# Refining a Minibinder Against the Thioesterase PaaI

The target is PaaI, a bacterial acyl-coenzyme A thioesterase. The site of interest is a largely hydrophobic patch of strands, bordered by loops and the C-terminal tail.

Target sequence: MKDPFMAHLGFAVLHLAPGEAVVAGEVGEAHLNLHGTAHGGFLYALADSAFALASNSRGPAVALSCRMDYFRPLALGARVEARAKEVNLSRRTATYEVEVVAEGKKVALFIGTVFRLGGEAA

Starting binder, a three-helix design of 89 residues: HSFTRAELRAILYRIVERLSPASRERMRQLIIEYLPRVRARIRALREALRRSGGRDAARIRRRLRAAEQARRDTEQIIRDLEEIVRELQ

Here is the predicted structure of the unmutated complex.
Amino acid sequence: MKDPFMAHLGFAVLHLAPGEAVVAGEVGEAHLNLHGTAHGGFLYALADSAFALASNSRGPAVALSCRMDYFRPLALGARVEARAKEVNLSRRTATYEVEVVAEGKKVALFIGTVFRLGGEAA
Amino acid sequence: HSFTRAELRAILYRIVERLSPASRERMRQLIIEYLPRVRARIRALREALRRSGGRDAARIRRRLRAAEQARRDTEQIIRDLEEIVRELQ
């Protein structure tokens, strides 16, 4: 289950369940920054994709805020996963933590909160 | 989740005012298309409640109340969205 943006970036959905999602990608040449490592925007798109899937698995929702911290660079060819989990669910908001991992190491952390347009509370 | 009704409407207003007319219509359609799913879930929960007993019944009643609240919330968002769109025209 992918939107056109995910398809364009080569993302694959590995897991989708209520409040959870895992999206995988691979760093290609089109995804590099000026230093030859994975562009922050590529990793952000991966994390955002997992966040969107997890948050919308509970009903329609729109993002209120998103923040990402980057910890490690990734080289060309690195396989990377974004793993979203629900850390809070209420009637009107929900918050998700997304770990971005490669080779068993955390390379970034994304936190996102949505405004819920519908859906059941916890 | 402790938002007042006015605060919730203000949040929705800020989201909607930054959207194109086409995006506003897509948002409206997304929300409207969700309502039949909520109604179907309520029907399923009512049926499950009829078949249930004991702790299962209590759990199902809690889910049913949450689903009914979700229906009311969705209906209110649609009304608020329609009002906001008219205000922005």
């Amino acid at each position: 289950m992918k939107d056109p943006f995910m398809a364009h970036l080569g993302f694959a959905v590995l897991h989708l369940a209520p409040g959870e999602a895992v999206v995988a990608g691979e760093v290609g040449e089109a995804h590099l920054n000026l230093h030859g490592t994975a562009h922050g925007g590529f990793l952000y798109a991966l994390a955002d994709s997992a966040f969107a899937l997890a948050s919308n698995s509970r009903g329609p929702a729109v993002a209120l805020s998103c923040r990402m911290d980057y910890f490690r660079p990734l080289a060309l060819g690195a396989r990377v996963e974004a793993r979203a989990k629900e850390v809070n669910l209420s009637r009107r908001t929900a918050t998700y933590e997304v770990e971005v991992v490669a080779e068993g190491k955390k390379v970034a952390l994304f936190i996102g909160t949505v405004f819920r347009l519908g859906g059941e509370a916890a | 989740h402790s938002f007042t009704r006015a605060e919730l409407r203000a949040i929705l207003y800020r989201i909607v005012e930054r959207l194109s007319p086409a995006s506003r219509e897509r948002m409206r359609q997304l929300i409207i298309e969700y309502l039949p799913r909520v109604r179907a879930r309520i029907r399923a929960l009512r049926e499950a409640l009829r078949r249930s007993g004991g702790r299962d019944a209590a759990r199902i009643r809690r889910r049913l109340r949450a689903a009914e609240q979700a229906r009311r919330d969705t209906e209110q968002i649609i009304r608020d969205l329609e009002e906001i769109v008219r205000e922005l025209q």

On the target, the strands supply Val62, Leu64, Thr93 and Phe115. Around them lie a loop containing Gly59 and Pro60, a basic loop containing Ser90, Arg91 and Arg92, and the tail from Leu117 onward, which includes the acidic Glu120.

All structures and binding effects here are model predictions, so experiments might show something different. Each variant is made from the baseline, the best design so far, and compared with it. Edits are always to the binder.

## 1. Positions 15, 34, 41 and 70

This variant has aspartate in place of Ile15, arginine in place of Tyr34, aspartate in place of Arg41 and lysine in place of Ala70. In the baseline, Ile15 touches target Val62 and Phe115, while Tyr34 lies against target Gly59, Pro60, Gly118 and Gly119. Arg41 forms a salt bridge with target Glu120, which Ala70 also touches.

Predicted affinity is much lower, and no reliable binding pose emerges. Placing charges on nonpolar surfaces and reversing a salt bridge could each contribute.

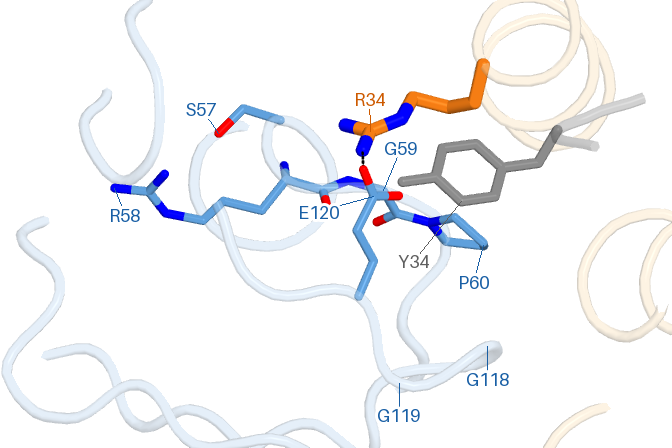
Arginine in place of Tyr34 near target Gly59, Pro60 and Gly118, with the old side chain gray, the new one orange and target residues blue. Only one of the repeated predictions is pictured each time, with dashes for its possible hydrogen bonds; a bond that most other predictions lack is treated as absent in the text.

## 2. Positions 2 and 3

The binder's N-terminal loop takes aspartate in place of Ser2, which has no stable contact, and leucine in place of Phe3, which rests on target Thr93.

The pair lowers predicted affinity. The binder's placement becomes uncertain, so the contacts offer no explanation.

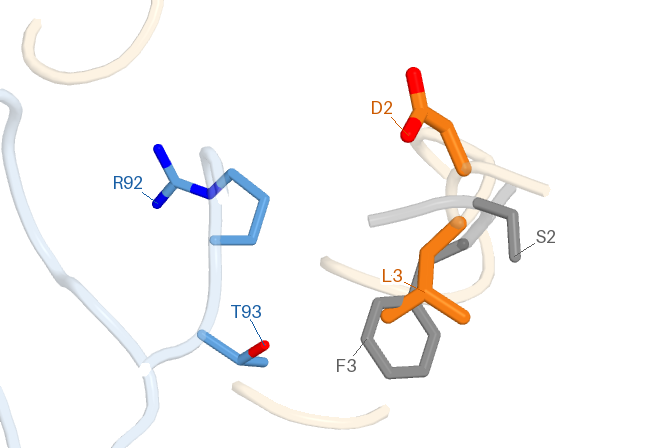
Leucine in place of Phe3 and aspartate in place of Ser2, beside target Arg92 and Thr93.

## 3. Positions 3, 63 and 67

The edits are arginine in place of Phe3 and, in helix 3, glutamate in place of Arg63 and serine in place of Ala67. Phe3 touches target Thr93, while Arg63 pairs with target Glu120 and Ala67 sits against it.

Predicted affinity falls sharply, with no dependable pose. Repulsion is a plausible cause, since the edits put a positive charge near the target's basic loop and a negative one near its Glu120.

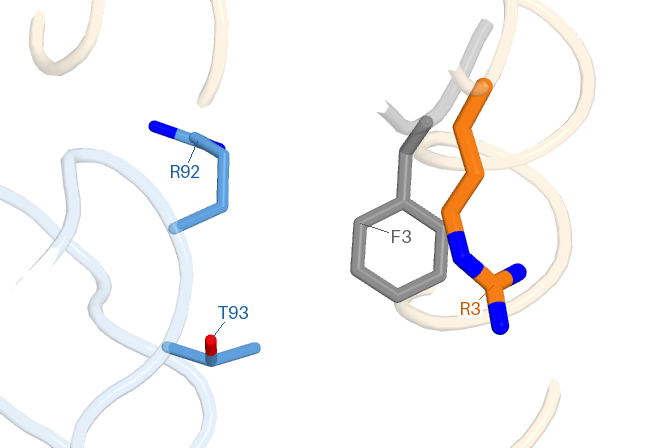
Arginine in place of Phe3, overlaid on the earlier pose near target Arg92 and Thr93.

## 4. Positions 41 and 73

Helix 2 receives glutamine in place of Arg41, and helix 3 methionine in place of Asp73. Both old residues form salt bridges, Arg41 with target Glu120 and Asp73 with target Arg91 and Arg92.

The result is a much lower predicted affinity and an unresolved pose. Losing charge pairing on two sides of the site probably matters, though the effects cannot be separated.

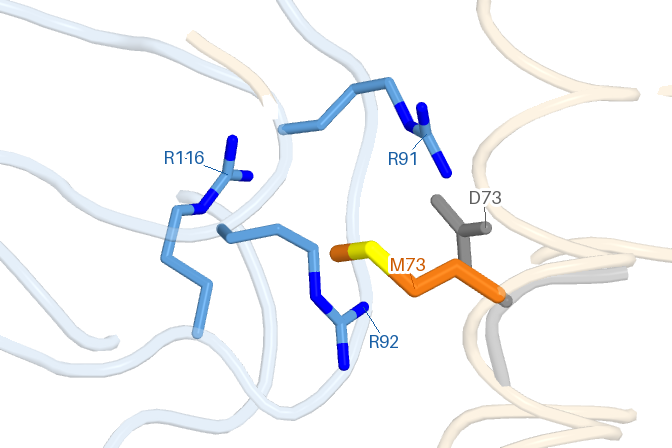
Methionine in place of Asp73, overlaid on the earlier pose near target Arg91, Arg92 and Arg116.

## 5. Positions 8, 31 and 76

The starting design, still the baseline, takes serine in place of Leu8, leucine in place of Ile31 and glutamate in place of Gln76, one edit per helix. Leu8 touches target Arg92 and Phe115, Ile31 touches target Leu117, and Gln76 has no lasting partner.

Predicted affinity is higher, and all three edits enter the baseline. Ser8 keeps the contact with target Phe115, Leu31 reaches target Pro60 as well as Leu117, and Glu76 forms salt bridges with target Arg91 and Arg92. Helix 2 also gains contacts with target Ala121. Better packing or charge matching could be responsible, but this variant isolates neither.

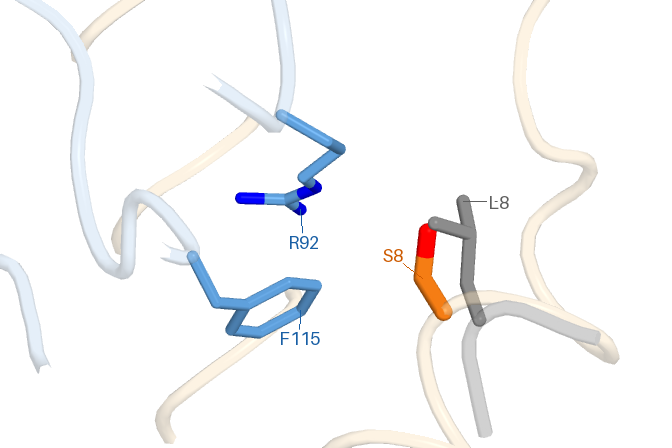
Serine in place of Leu8, beside target Arg92 and Phe115.

## 6. Positions 3, 8 and 41

Here glutamine stands in place of Phe3, isoleucine in place of Ser8 and glutamate in place of Arg41. In the new baseline, Phe3 touches target Arg92 and Thr93, and Ser8 touches target Phe115. Arg41 lies along target Ala121 and Ala122, hydrogen bonding to the latter's backbone.

Predicted affinity is far lower, and the binder cannot be placed reliably. Likely causes are lost hydrophobic packing at position 3 and a new acid near the target's acidic tail.

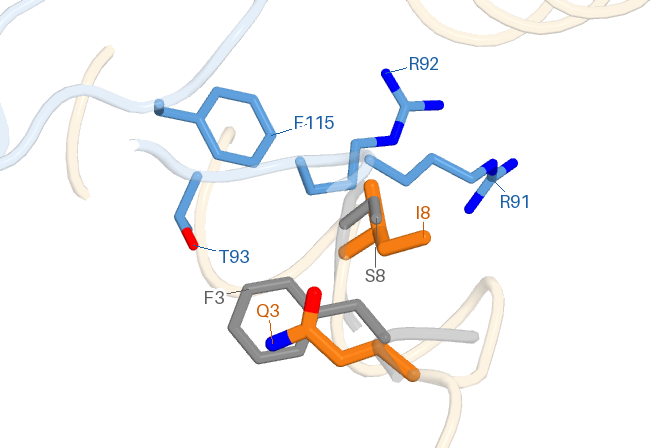
Isoleucine in place of Ser8 and glutamine in place of Phe3, near target Arg92, Thr93 and Phe115.

## 7. Positions 8 and 66

Isoleucine in place of Ser8 now accompanies lysine in place of Ala66. Ser8 contacts target Phe115, while Ala66, in helix 3, only grazes target Glu120.

Predicted affinity is about the same, and the baseline stays. Ile8 leans on target Arg92 instead, and Lys66 remains marginal. This tolerance suggests that the loss in variant 6 comes mainly from its other edits.

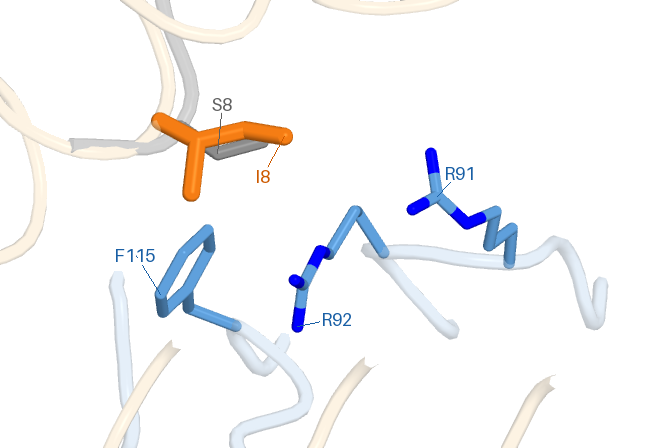
Isoleucine in place of Ser8, near target Arg91, Arg92 and Phe115.

## 8. Positions 27, 34 and 41

Helix 2 takes valine in place of Met27, glutamine in place of Tyr34 and glutamate in place of Arg41. Met27 brushes target Val62 and Leu117. Tyr34 covers target Gly59 and Pro60 and hydrogen bonds to the target backbone at Gly119 and Ala121, while Arg41 holds the tail's end.

These edits give a much lower predicted affinity. Val27 stays peripheral, Gln34 touches target Pro60 and Gly119 without the hydrogen bonds, and Glu41 finds no stable partner. A looser hold on the tail is the likely cost.

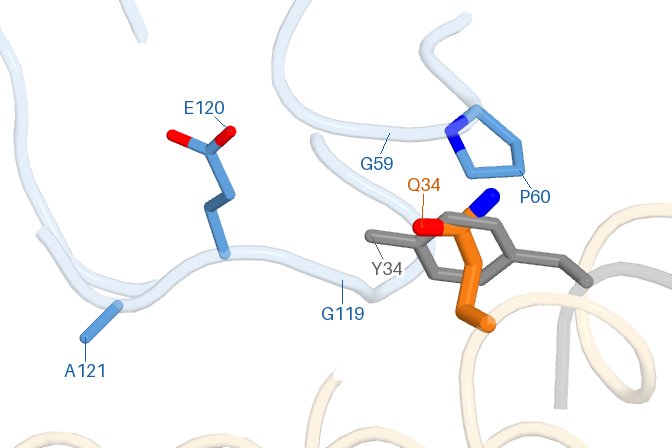
Glutamine in place of Tyr34, near target Gly59, Pro60, Gly119 and Ala121.

## 9. Positions 3, 70 and 76

This variant carries leucine in place of Phe3, tryptophan in place of Ala70 and isoleucine in place of Glu76. Phe3 touches target Arg92 and Thr93, Ala70 touches target Gly119, and Glu76 pairs with target Arg91 and Arg92.

Predicted affinity drops steeply. Leu3 retains only target Arg92, and Ile76 loses the salt bridges. Trp70 spreads across target Gly118 to Ala121, but helix 2 gives up contacts with target Pro60 and Ala121. The bulky ring may disturb the fit, which would explain why its added contacts bring no net gain.

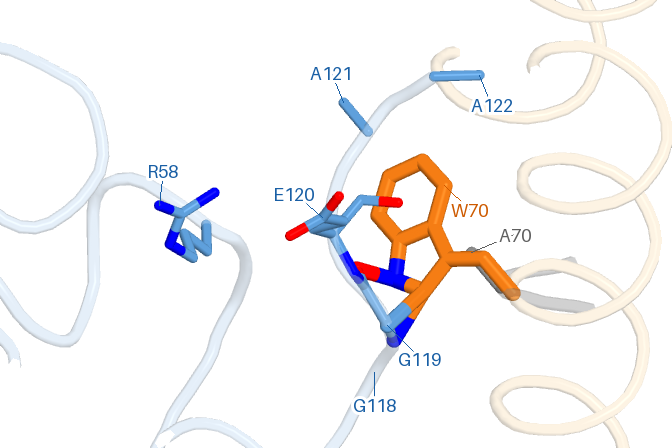
Tryptophan in place of Ala70, near target Arg58 and Gly118 through Ala122.

## 10. Positions 34 and 73

The edits are lysine in place of Tyr34 and tryptophan in place of Asp73. Tyr34 spans the target's Pro60 loop and tail, and Asp73 forms a salt bridge with target Arg91.

Predicted affinity is much lower, with no trustworthy pose. Lysine probably cannot mimic a flat ring against glycine and proline, and tryptophan offers the basic loop no negative charge.

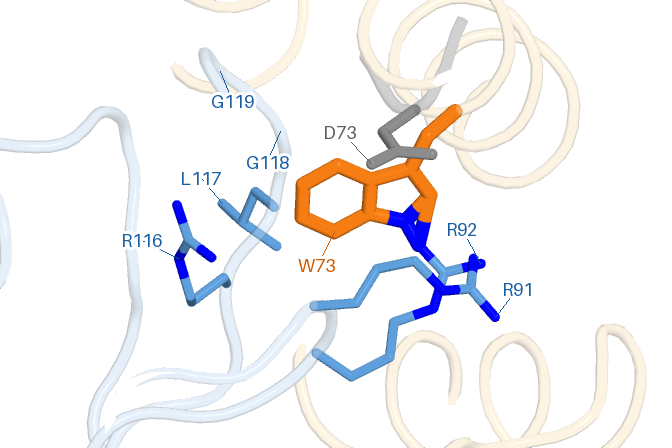
Tryptophan in place of Asp73, near target Arg91, Arg92 and Arg116 through Gly119.

## 11. Positions 73 and 77

Helix 3 receives isoleucine in place of Asp73 and lysine in place of Ile77. Asp73 pairs with target Arg91, and Ile77 nestles against target Arg92, Phe115 and Leu117.

A large fall in predicted affinity follows, and the binding geometry is uncertain. The likely mismatch is twofold: an acid disappears from beside the arginines, and a positive charge lands on the adjoining hydrophobic patch.

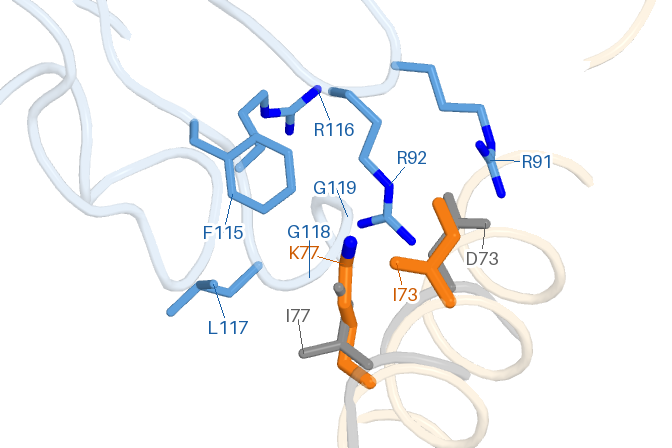
Isoleucine in place of Asp73 and lysine in place of Ile77, overlaid on the earlier pose near target Arg91, Arg92, Phe115 and Leu117.

## 12. Positions 8, 41 and 70

This variant has isoleucine in place of Ser8, tryptophan in place of Arg41 and lysine in place of Ala70. Ser8 touches target Phe115, Arg41 target Ala121 and Ala122, and Ala70 target Gly119.

Predicted affinity is lower. Ile8 shifts to target Arg92, and Lys70 gains a salt bridge with target Glu120 and a hydrogen bond to the backbone of target Arg58. However, Trp41 makes no lasting contact and binder Tyr34 loses its hydrogen bonds to the tail. These losses appear to outweigh the gains.

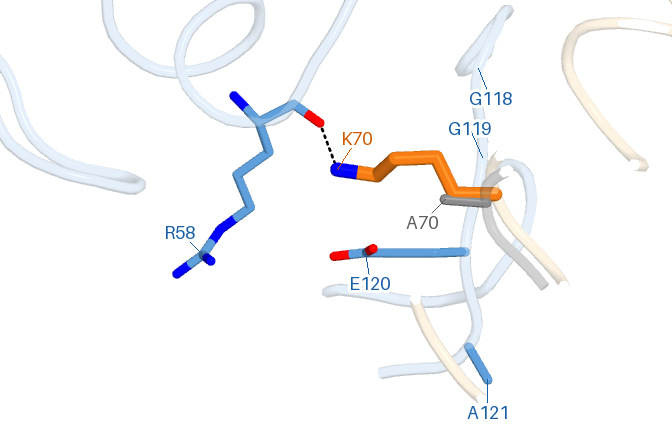
Lysine in place of Ala70, near target Arg58, Gly119 and Glu120.

## 13. Positions 8, 31 and 76

Valine in place of Ser8 joins two reversions, isoleucine in place of Leu31 and glutamine in place of Glu76. Ser8 contacts target Phe115, Leu31 target Pro60 and Leu117, and Glu76 target Arg91 and Arg92.

Predicted affinity is essentially unchanged, so the baseline stands. Val8 touches target Arg92 and Phe115, and Ile31 keeps both partners. Gln76 loses the salt bridges, while binder Arg41 gains one with target Glu120. Since this variant differs from the start only at position 8, replacing Leu8 may explain much of the gain in variant 5.

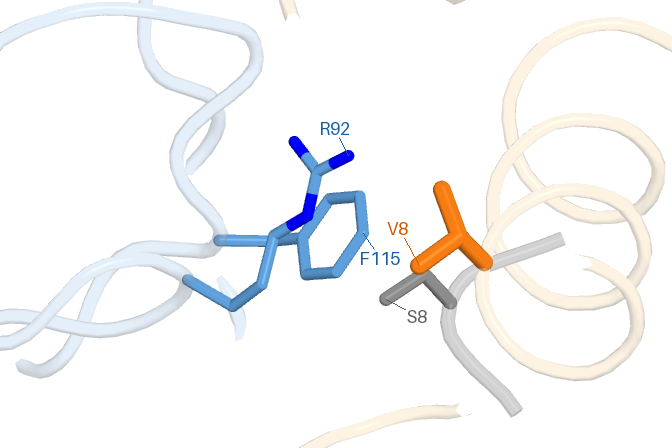
Valine in place of Ser8, beside target Arg92 and Phe115.

## 14. Positions 2, 3, 8 and 76

The edits are aspartate in place of Ser2, leucine in place of Phe3, alanine in place of Ser8 and glutamine in place of Glu76. Ser2 has no stable partner, Phe3 touches target Arg92 and Thr93, Ser8 touches target Phe115, and Glu76 pairs with the basic loop.

Predicted affinity holds about level, and none of the edits is kept. Asp2 hydrogen bonds to the backbone of target Arg91, and Leu3 and Ala8 both touch target Arg92, perhaps offsetting the lost salt bridges at position 76. The pair from variant 2 is tolerated here, suggesting that its effect depends on context.

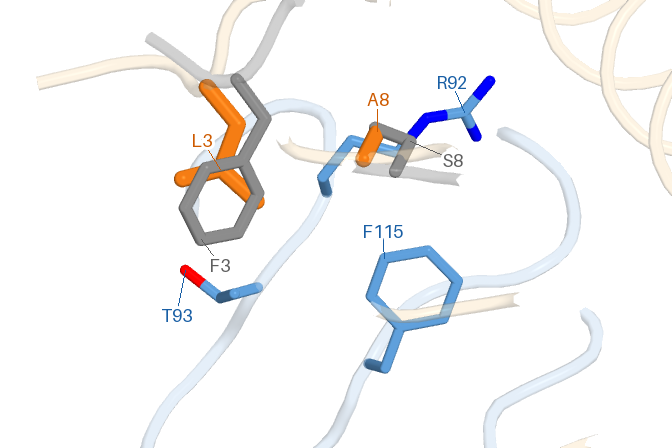
Leucine in place of Phe3 and alanine in place of Ser8, near target Arg92, Thr93 and Phe115.

## 15. Positions 1, 2 and 66

This variant puts aspartate in place of both His1 and Ser2, and arginine in place of Ala66. Neither N-terminal residue has a persistent contact, and Ala66 just reaches target Glu120.

Predicted affinity is higher, making this the baseline. Asp1 forms a salt bridge with target Arg91. Asp2 touches target Ser90 and hydrogen bonds to the target backbone at Arg92 and Thr93, as well as to the Thr93 side chain. Arg66 has no steady partner, so the acidic N-terminus is the likelier source of the gain.

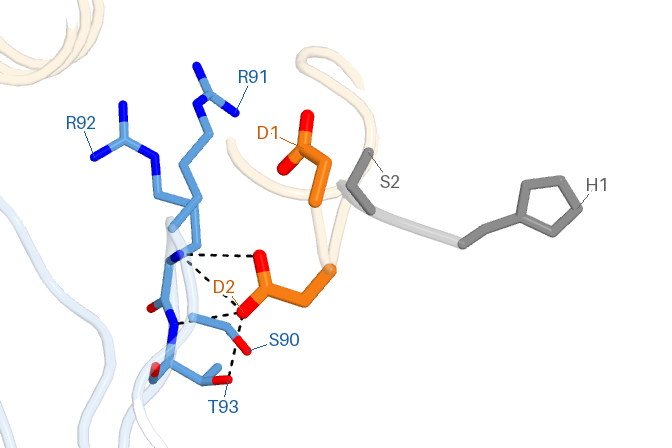
Aspartates in place of His1 and Ser2, beside target Ser90, Arg91, Arg92 and Thr93.

## 16. Positions 19, 30, 36 and 85

The binder takes methionine in place of both Leu19 (in a loop) and Leu30 (helix 2), alanine in place of Pro36 (helix 2) and isoleucine in place of Val85 (helix 3). Only Leu30 steadily touches the target, at Pro60.

Predicted affinity rises, and all four edits carry forward. Met30 touches the same proline and the others remain off the interface, so the contacts do not explain the gain. Removing a proline from a helix may steady the fold, but that edit is not tested alone.

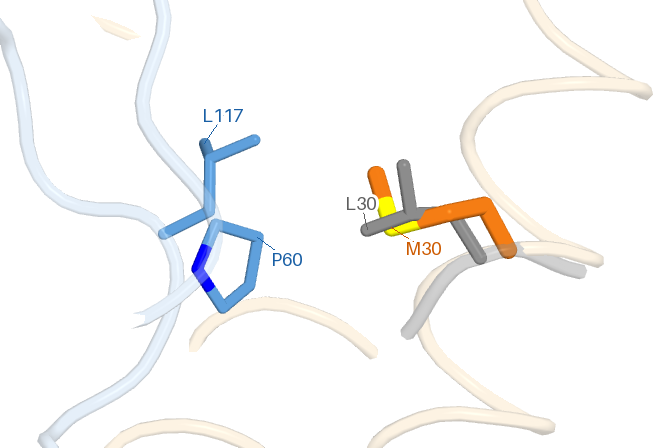
Methionine in place of Leu30, near target Pro60 and Leu117.

## 17. Positions 3 and 70

Leucine in place of Phe3 is paired with aspartate in place of Ala70. Phe3 now touches only target Thr93, and Ala70 touches target Gly119.

The variant has higher predicted affinity, and both edits are kept. Leu3 fits against target Arg92, Thr93 and Phe115, and its backbone hydrogen bonds to target Arg91. Asp70 hydrogen bonds to the backbone of target Gly119. It also lies close to the like-charged target Glu120, but binder Arg41 and Arg66 now engage that glutamate and may ease the repulsion. Either edit could supply the gain.

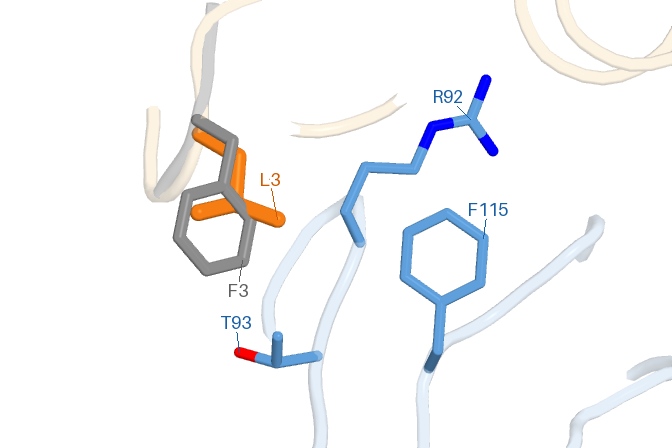
Leucine in place of Phe3, beside target Arg92, Thr93 and Phe115.

## The resulting design

Variant 17 is the best design overall, with much higher predicted affinity than the start and a confidently modelled interface. It carries Asp1, Asp2, Leu3, Ser8, Met19, Met30, Leu31, Ala36, Arg66, Asp70, Glu76 and Ile85.

Final sequence: DDLTRAESRAILYRIVERMSPASRERMRQMLIEYLARVRARIRALREALRRSGGRDAARIRRRLRRAEQDRRDTEEIIRDLEEIIRELQ

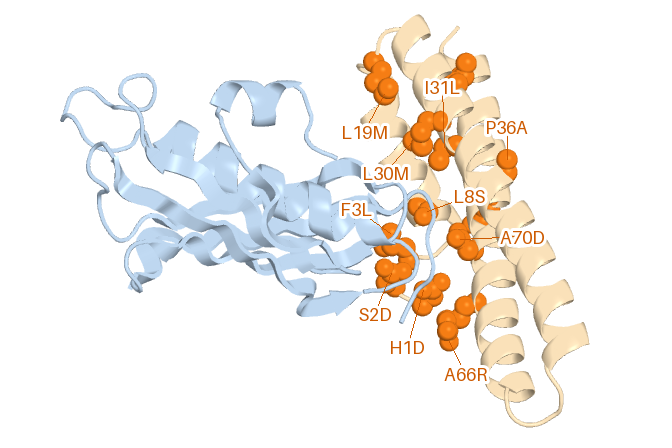
The final complex, with the target pale blue, the binder pale orange and side chains that differ from the start as orange spheres.

## What PaaI wants from a binder

The predictions favor a hydrophobic center flanked by complementary charges, although the grouped edits leave individual roles inferred. Binder Ile11, Ile15, Met30, Leu31 and Ile77 cover target Pro60, Val62, Phe115 and Leu117. Binder position 3 suits phenylalanine or, in some contexts, leucine, while position 8 accepts serine, alanine, valine or isoleucine.

Facing target Arg91 and Arg92, the predictions favor acids at binder positions 1, 2 and 73, with Glu76 apparently dispensable. Along the target's tail they favor binder Tyr34 for flat packing and backbone hydrogen bonding, Arg41 for its reach and positive charge, and a compact alanine or aspartate at position 70.

Every variant that replaces binder Tyr34, Arg41 or Asp73 has lower predicted affinity. The predictions also disfavor combinations that put charges at positions 15 or 77, polar side chains at position 3, or tryptophan or lysine at position 70.